Tuning a minibinder against a bacterial DUF3052 protein

The starting design was a 68-residue minibinder that laid two helices and their connecting loop against a bacterial DUF3052 domain-containing protein, covering an exposed strand and the helices nearby. All structures and binding effects described here came from computational prediction, not from laboratory measurement.

Target sequence: MGAESTCTARFKGKTASGKARLETDVLQFRGGDLRLSIPFDQMSRITARGGTLSVTFQDGTASFDLGTAAPKWVDKIRHPPSRLQKLGAKPEWRVSAIGVDDEAFLAELEHVVASLSIGRVARNSDAIFFGVTNAGELARLEKLKASLKPNGALWIIRPKGRPEISERATMAAGRAAGLVDVKVVAFSETHTAEKFVIPIVRRLGE

Starting binder sequence: DLSRRNPERRRRVARDFFEANGDDDFDDDTDDEVRRRLYRYMERNGLYDPRNAREFYRLADRLFERFR

Co-folded model of the target and the binder:
């Protein structure tokens, strides 16, 4: 989940209470008659002062009363997390990737993590990245889960907006395999990554 | 039924959910979607009792606000 806050926003003489949200590369606000969508790359000035985040872009300056969160939001906008940070990859991890054809992602993984298996799944993986293009491929989830560490995560990477492989299908298949979804992030312009884990009760035998 | 009602078990399960979700990541989920995932996570961990559904959601919402 990106940062989100209920706040008062001001822009072009309008004031509204609503929700501000940091996405991967855009600051959004919706409240009353005020709706803003400000890409980070269009921001010319970003400041936090007195609990107010101020953002200057092509259309003017918007302000958001975020209190103590304002400096944190400035830092997140200036230093947004990388894709690997969003996916939680850590240097000491054993990672497996199957069905993932994003070469830039695989190169990032190989550079960062201690062990990367491509095209097959290593036992006791900390993370498994599973690229799918159709619902039939989801039959593999139970077998993939068997290679996952109890506290590990299985990420299903699927194309956006395709009837052949939908969120409903991945949620149902995850449930049938004894997994539960905990997070969704944008993987790329064309793909979504959905994070599945083993429920803690199944890990601890409770 | 004491295991379902154990406050420390509820907090442990909720904490585990938010650690798995990650508090620094950007995502496509709204707060309502994250809240619904927390409900499923708690249910899949054996914390839901249909005889006390209202209390389950009330406590889950409190835990959501505590740990988000």
């Amino acid at each position: 989940m990106g940062a989100e806050s209920t706040c008062t926003a001001r822009f072009k003489g309008k004031t509204a209470s609503g929700k501000a949200r940091l996405e991967t590369d855009v600051l959004q606000f919706r409240g009353g008659d005020l709706r803003l969508s400000i890409p980070f790359d269009q921001m010319s000035r970003i400041t936090a002062r007195g609990g107010t985040l101020s953002v200057t872009f092509q259309d003017g300056t918007a302000s958001f009363d975020l209190g103590t969160a304002a400096p944190k939001w400035v830092d997140k906008i200036r230093h947004p997390p990388s894709r690997l940070q969003k996916l939680g990859a850590k240097p000491e991890w054993r990672v497996s990737a199957i069905g993932v054809d994003d070469e830039a992602f695989l190169a990032e993984l190989e550079h960062v993590v201690a062990s990367l298996s491509i095209g097959r799944v290593a036992r006791n993986s900390d993370a498994i990245f599973f690229g799918v293009t159709n619902a039939g491929e989801l039959a593999r989830l139970e077998k993939l889960k068997a290679s996952l560490k109890p506290n590990g995560a299985l990420w299903i990477i699927r194309p956006k907006g395709r009837p052949e492989i939908s969120e409903r299908a991945t949620m149902a298949a995850g449930r049938a395999a004894g997994l539960v979804d905990v997070k969704v992030v944008a993987f790329s312009e064309t793909h979504t990554a959905e994070k599945f884990v083993i429920p803690i009760v199944r890990r601890l035998g409770e | 039924d004491l295991s379902r009602r154990n406050p420390e078990r509820r907090r442990r399960v909720a904490r585990d959910f938010f650690e798995a979700n990650g508090d620094d990541d950007f995502d496509d989920d709204t707060d309502d979607e994250v809240r619904r995932r927390l409900y499923r996570y708690m249910e899949r961990n054996g914390l839901y009792d249909p005889r006390n559904a209202r209390e389950f959601y009330r406590l889950a919402d409190r835990l959501f606000e505590r740990f988000r």

The binder's F17, A20 and Y41 gathered around V182 on the target strand, while its R37 and R40 formed salt bridges with the target's D181. Further along the second helix, R44 and N45 reached toward the target's R175 and its P199 to R202 stretch. Each mutant below was compared with the parent sequence, meaning the best design up to that point.

The first mutant, V13->M, altered a valine in the binder's first helix that only grazed the target's I200. It was predicted to diminish binding sharply, and no reliable bound arrangement emerged. So light a contact does not explain the loss, though the longer methionine may have lacked room.

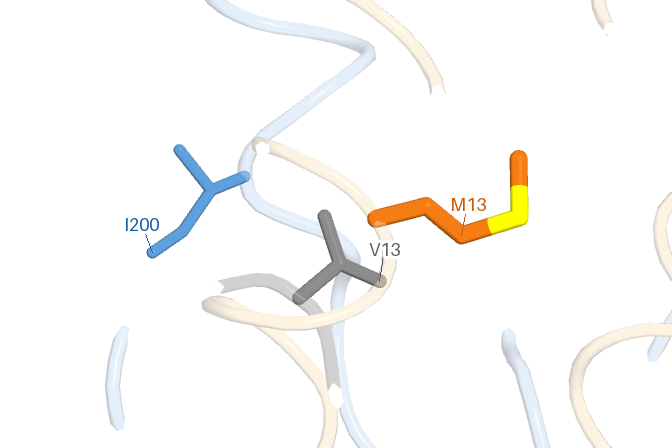
V13->M beside target I200, with the old side chain in gray, the new one in orange and target residues in blue. The close-ups each come from a single predicted structure, whose polar contacts are dashed; the text follows the consensus of the predictions, so the two can differ.

In the binder's loop, D27->K reversed the charge of an aspartate that brushed the target's M1, G2, K183 and V184. Predicted binding fell steeply, and the binder could not be placed with confidence. A positive charge may have been unwelcome so near the target's K183.

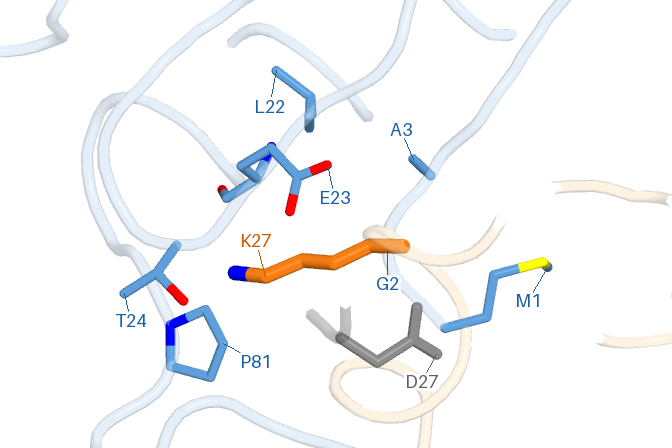
D27->K overlaid on the parent's pose, near target M1, G2, E23 and P81.

N45->I replaced a second-helix asparagine that rested on the target's P199 and V201 and hydrogen-bonded to the backbone of I200 and V201. This change was predicted to diminish binding greatly, leaving no trustworthy pose. Isoleucine's side chain cannot form hydrogen bonds, so it probably left those backbone groups without a partner.

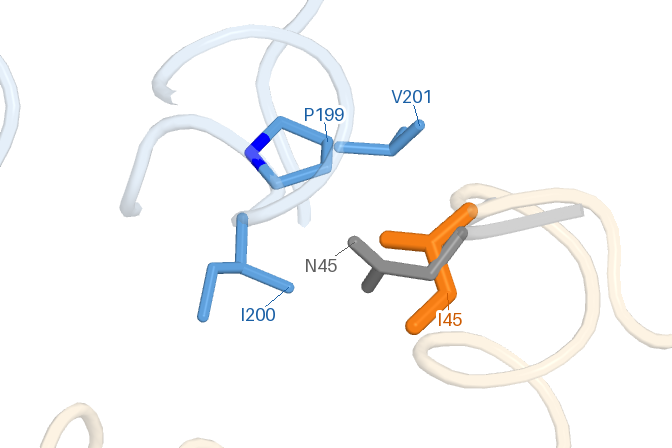
N45->I overlaid on the parent's pose, with target P199, I200 and V201.

D28->W put tryptophan in place of a loop aspartate that lightly touched the target's V184, V185 and A186. Modelled binding was much diminished, and the binder's position became uncertain. The large, rigid ring may have been hard to fit where the loop met the target.

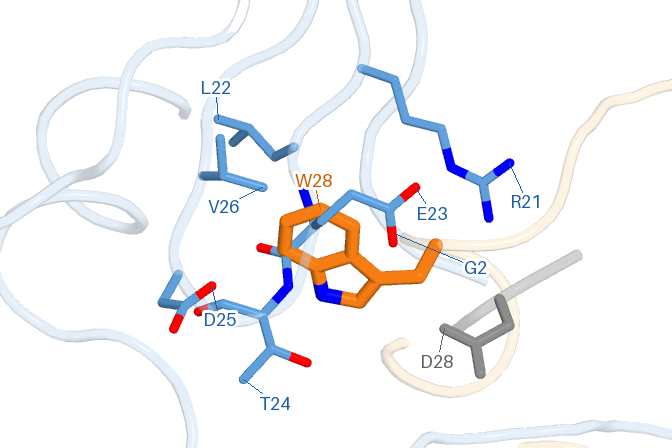
D28->W overlaid on the parent's pose, near target G2 and R21 through V26.

D27->G removed the side chain of the loop aspartate that skimmed the target's M1, G2, K183 and V184. Binding was predicted to stay about the same, and the parent sequence was kept. The glycine made faint contact with target K183, V184 and V185. The aspartate thus seemed dispensable, suggesting that the earlier loss came from what lysine added.

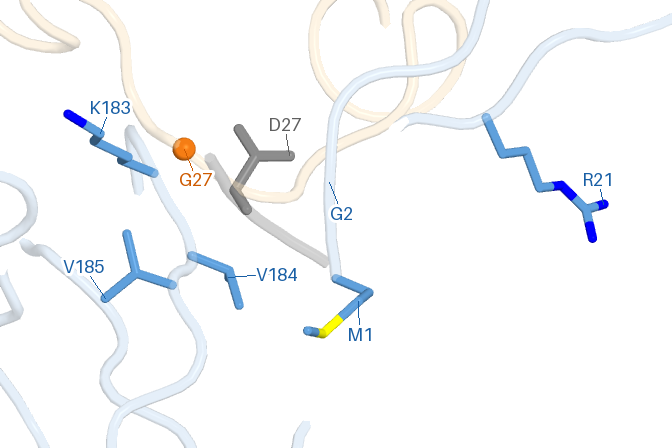
D27->G with target M1, G2, R21 and K183 through V185.

D31->H changed a second-helix aspartate that had no consistent contact with the target. The mutant was predicted to diminish binding severely and gave no dependable complex. The contacts offer no explanation, although an aspartate near the start of a helix can help stabilize a protein's own fold.

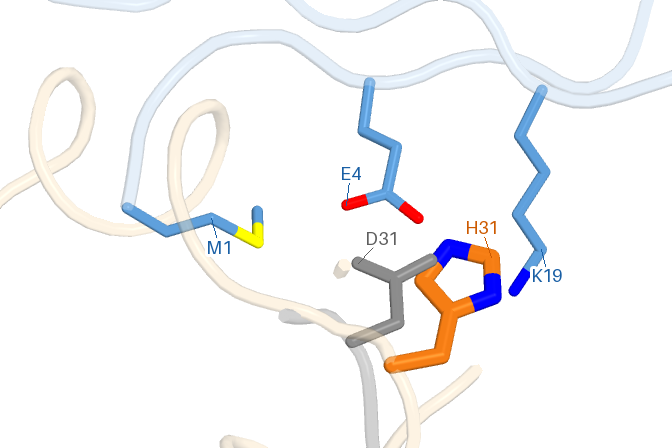
D31->H overlaid on the parent's pose, with target M1, E4 and K19.

R44->E reversed a charge in the second helix. The arginine had leaned on the target's R175 and V180 and hydrogen-bonded to the backbone of R175 and L179, with its positive charge close to those of R175 and R202. The change was predicted to boost binding greatly. The glutamate formed salt bridges with both target arginines and lay against R175, V180 and P199. Elsewhere, binder D28 gained contact with target A186, while binder R12 lost contact with target I200. Turning repulsion into attraction probably outweighed the lost backbone bonds, and this mutant became the parent sequence.

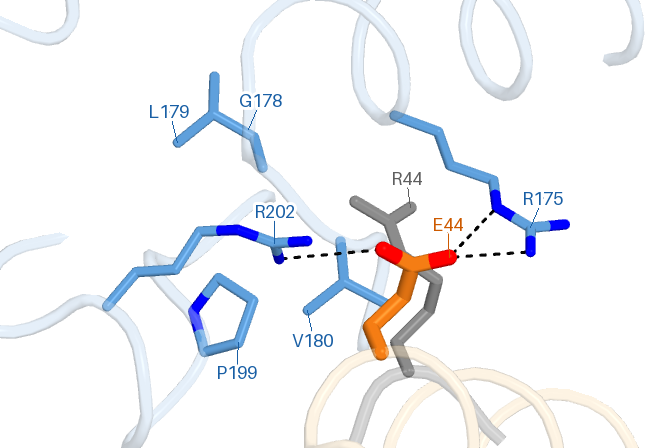
R44->E among target R175, L179, V180, P199 and R202.

With E44 in place, D29->L swapped out a loop aspartate that touched the target's V184 and hydrogen-bonded to its backbone. Computed binding dropped far below that of the parent sequence, with no convincing pose. Leucine is branched much like aspartate but is nonpolar, which points to the hydrogen bond as the likely missing piece.

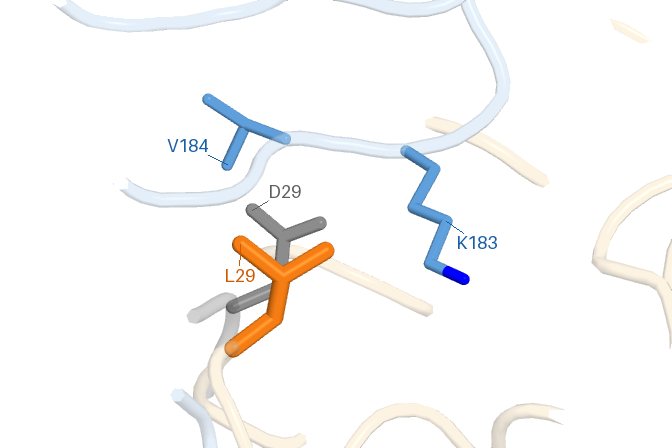
D29->L overlaid on the parent's pose, beside target K183 and V184.

D28->M changed the neighboring aspartate, which now rested on the target's V185 and A186, hydrogen-bonded to the A186 backbone and paired its own backbone with that of V184. Predicted binding was essentially unchanged, and the change was not carried forward. Methionine kept the backbone pairing and contacted target M1, V184, V185 and A186, though binder E44 lost its salt bridge to target R202. The position may depend mostly on its backbone, accepting a flexible side chain more readily than the bulky tryptophan tried in the earlier parent.

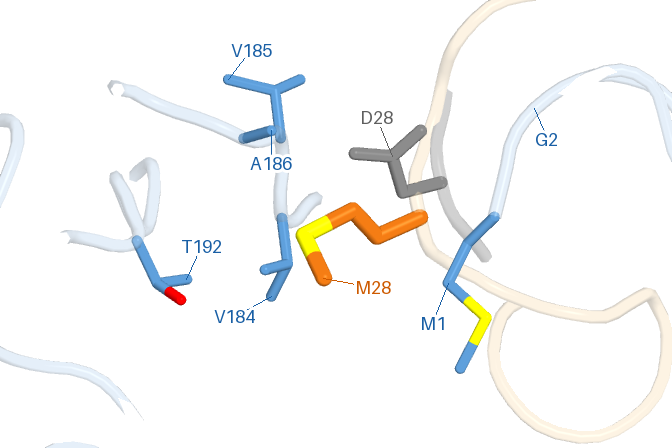
D28->M with target M1, V184, V185 and A186.

F17->L shrank a first-helix phenylalanine that sat against the target's V182. It was predicted to diminish binding heavily, and no clear binding mode remained. Both side chains are hydrophobic, so the ring's size or flat shape probably mattered, either for covering the valine or for supporting the binder's helices.

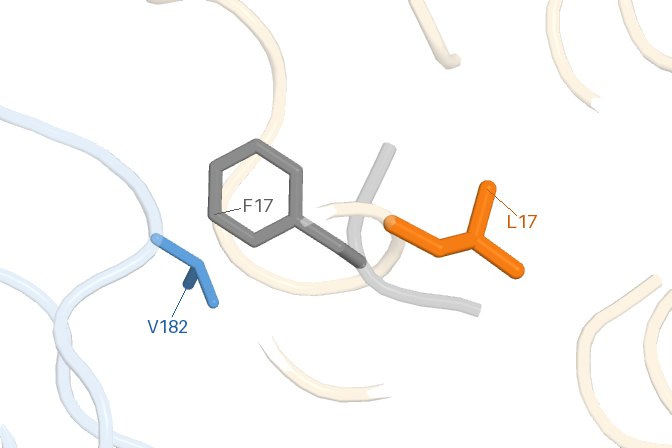
F17->L next to target V182.

Y41->M replaced a second-helix tyrosine that lay across the target's V180 and V182 and hydrogen-bonded to R203. The prediction was for much diminished binding, without a reliable placement of the binder. Methionine offers neither a broad ring nor a hydroxyl, and either loss could have contributed.

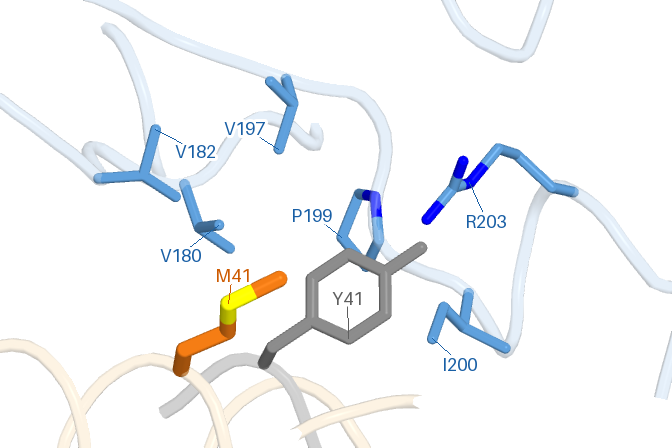
Y41->M among target V180, V182, P199 and R203.

E43->V removed a second-helix glutamate that formed a salt bridge with the target's R175. Modelled binding held roughly level, and the parent sequence stayed. Valine made no lasting contact with the target, and binder D28 lost its packing against target A186. This salt bridge appeared expendable, perhaps because binder E44 already engaged the same arginine.

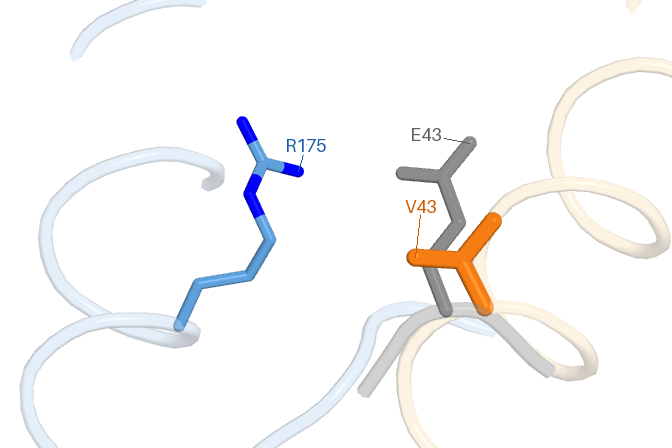
E43->V beside target R175.

One helical turn away, R40->I replaced an arginine that paired with the target's D181. This was predicted to diminish binding by a wide margin. Isoleucine touched target R175 instead, and the binder's R37, E44 and N45 lost their packing against the target's K183, P199 and I200, respectively. The spread of these losses suggests that the salt bridge helped seat the whole second helix.

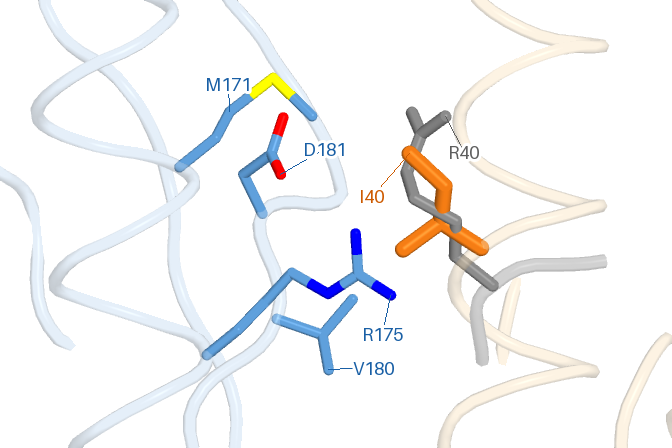
R40->I with target M171, R175, V180 and D181.

E44->D shortened the binder glutamate that bridged the target's R175 and R202 and contacted V180 and P199. Although the charge was preserved, predicted binding diminished sharply. Aspartate held on to R175 and V180 but not to R202 or P199, and binder D29 lost its hydrogen bond to the target's V184 backbone. The site apparently called for reach as well as negative charge.

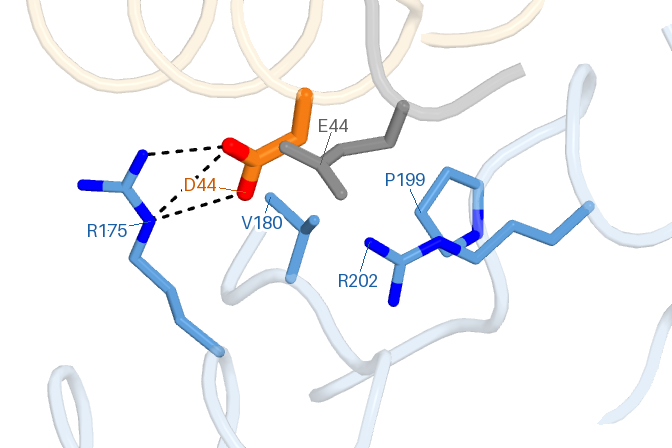
E44->D among target R175, V180, P199 and R202.

N21->R changed a first-helix asparagine that hydrogen-bonded to the backbone of the target's V182 and, through its own backbone, to K183. The mutant was predicted to boost binding and became the parent sequence. Arginine kept both bonds and added packing against V182 and K183, while binder A20 shifted from target V182 to V197. The longer side chain probably helped by covering more of the strand without giving up the polar contacts.

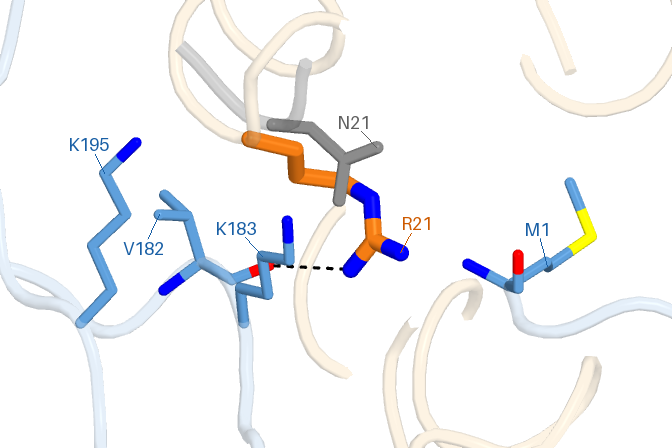
N21->R with target M1, V182, K183 and K195.

The best design overall carried N21->R + R44->E. Together these changes were predicted to boost binding far above that of the starting design, and the interface was modelled with confidence.

Final binder sequence: DLSRRNPERRRRVARDFFEARGDDDFDDDTDDEVRRRLYRYMEENGLYDPRNAREFYRLADRLFERFR

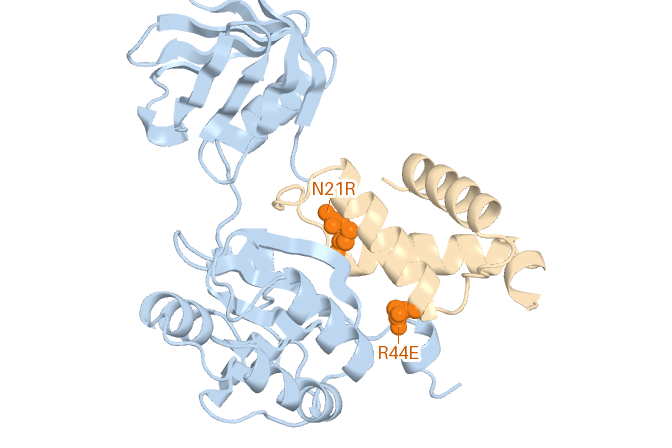
The final complex, with the target in pale blue, the binder in pale orange and the changed side chains, R21 and E44, as orange spheres.

For this target, the predictions favored a binder that covered the strand around V180 and V182 with aromatic rings, here F17 and Y41, and offered hydrogen bonds to exposed backbone through R21, D29 and N45. They also favored matched charges: binder R37 and R40 opposite target D181, and a glutamate at binder position 44, long enough to reach into the patch formed by target R175 and R202.

Binder positions 27, 28 and 43 allowed some freedom, accepting glycine, methionine and valine, respectively, with little predicted effect. The predictions argued against lysine at 27, tryptophan at 28, arginine or aspartate at 44, giving up the rings at 17 and 41, and hydrophobic replacements at 29, 40 and 45. They also favored keeping the binder's V13 and D31, a reminder that a residue with little target contact is not necessarily free to change.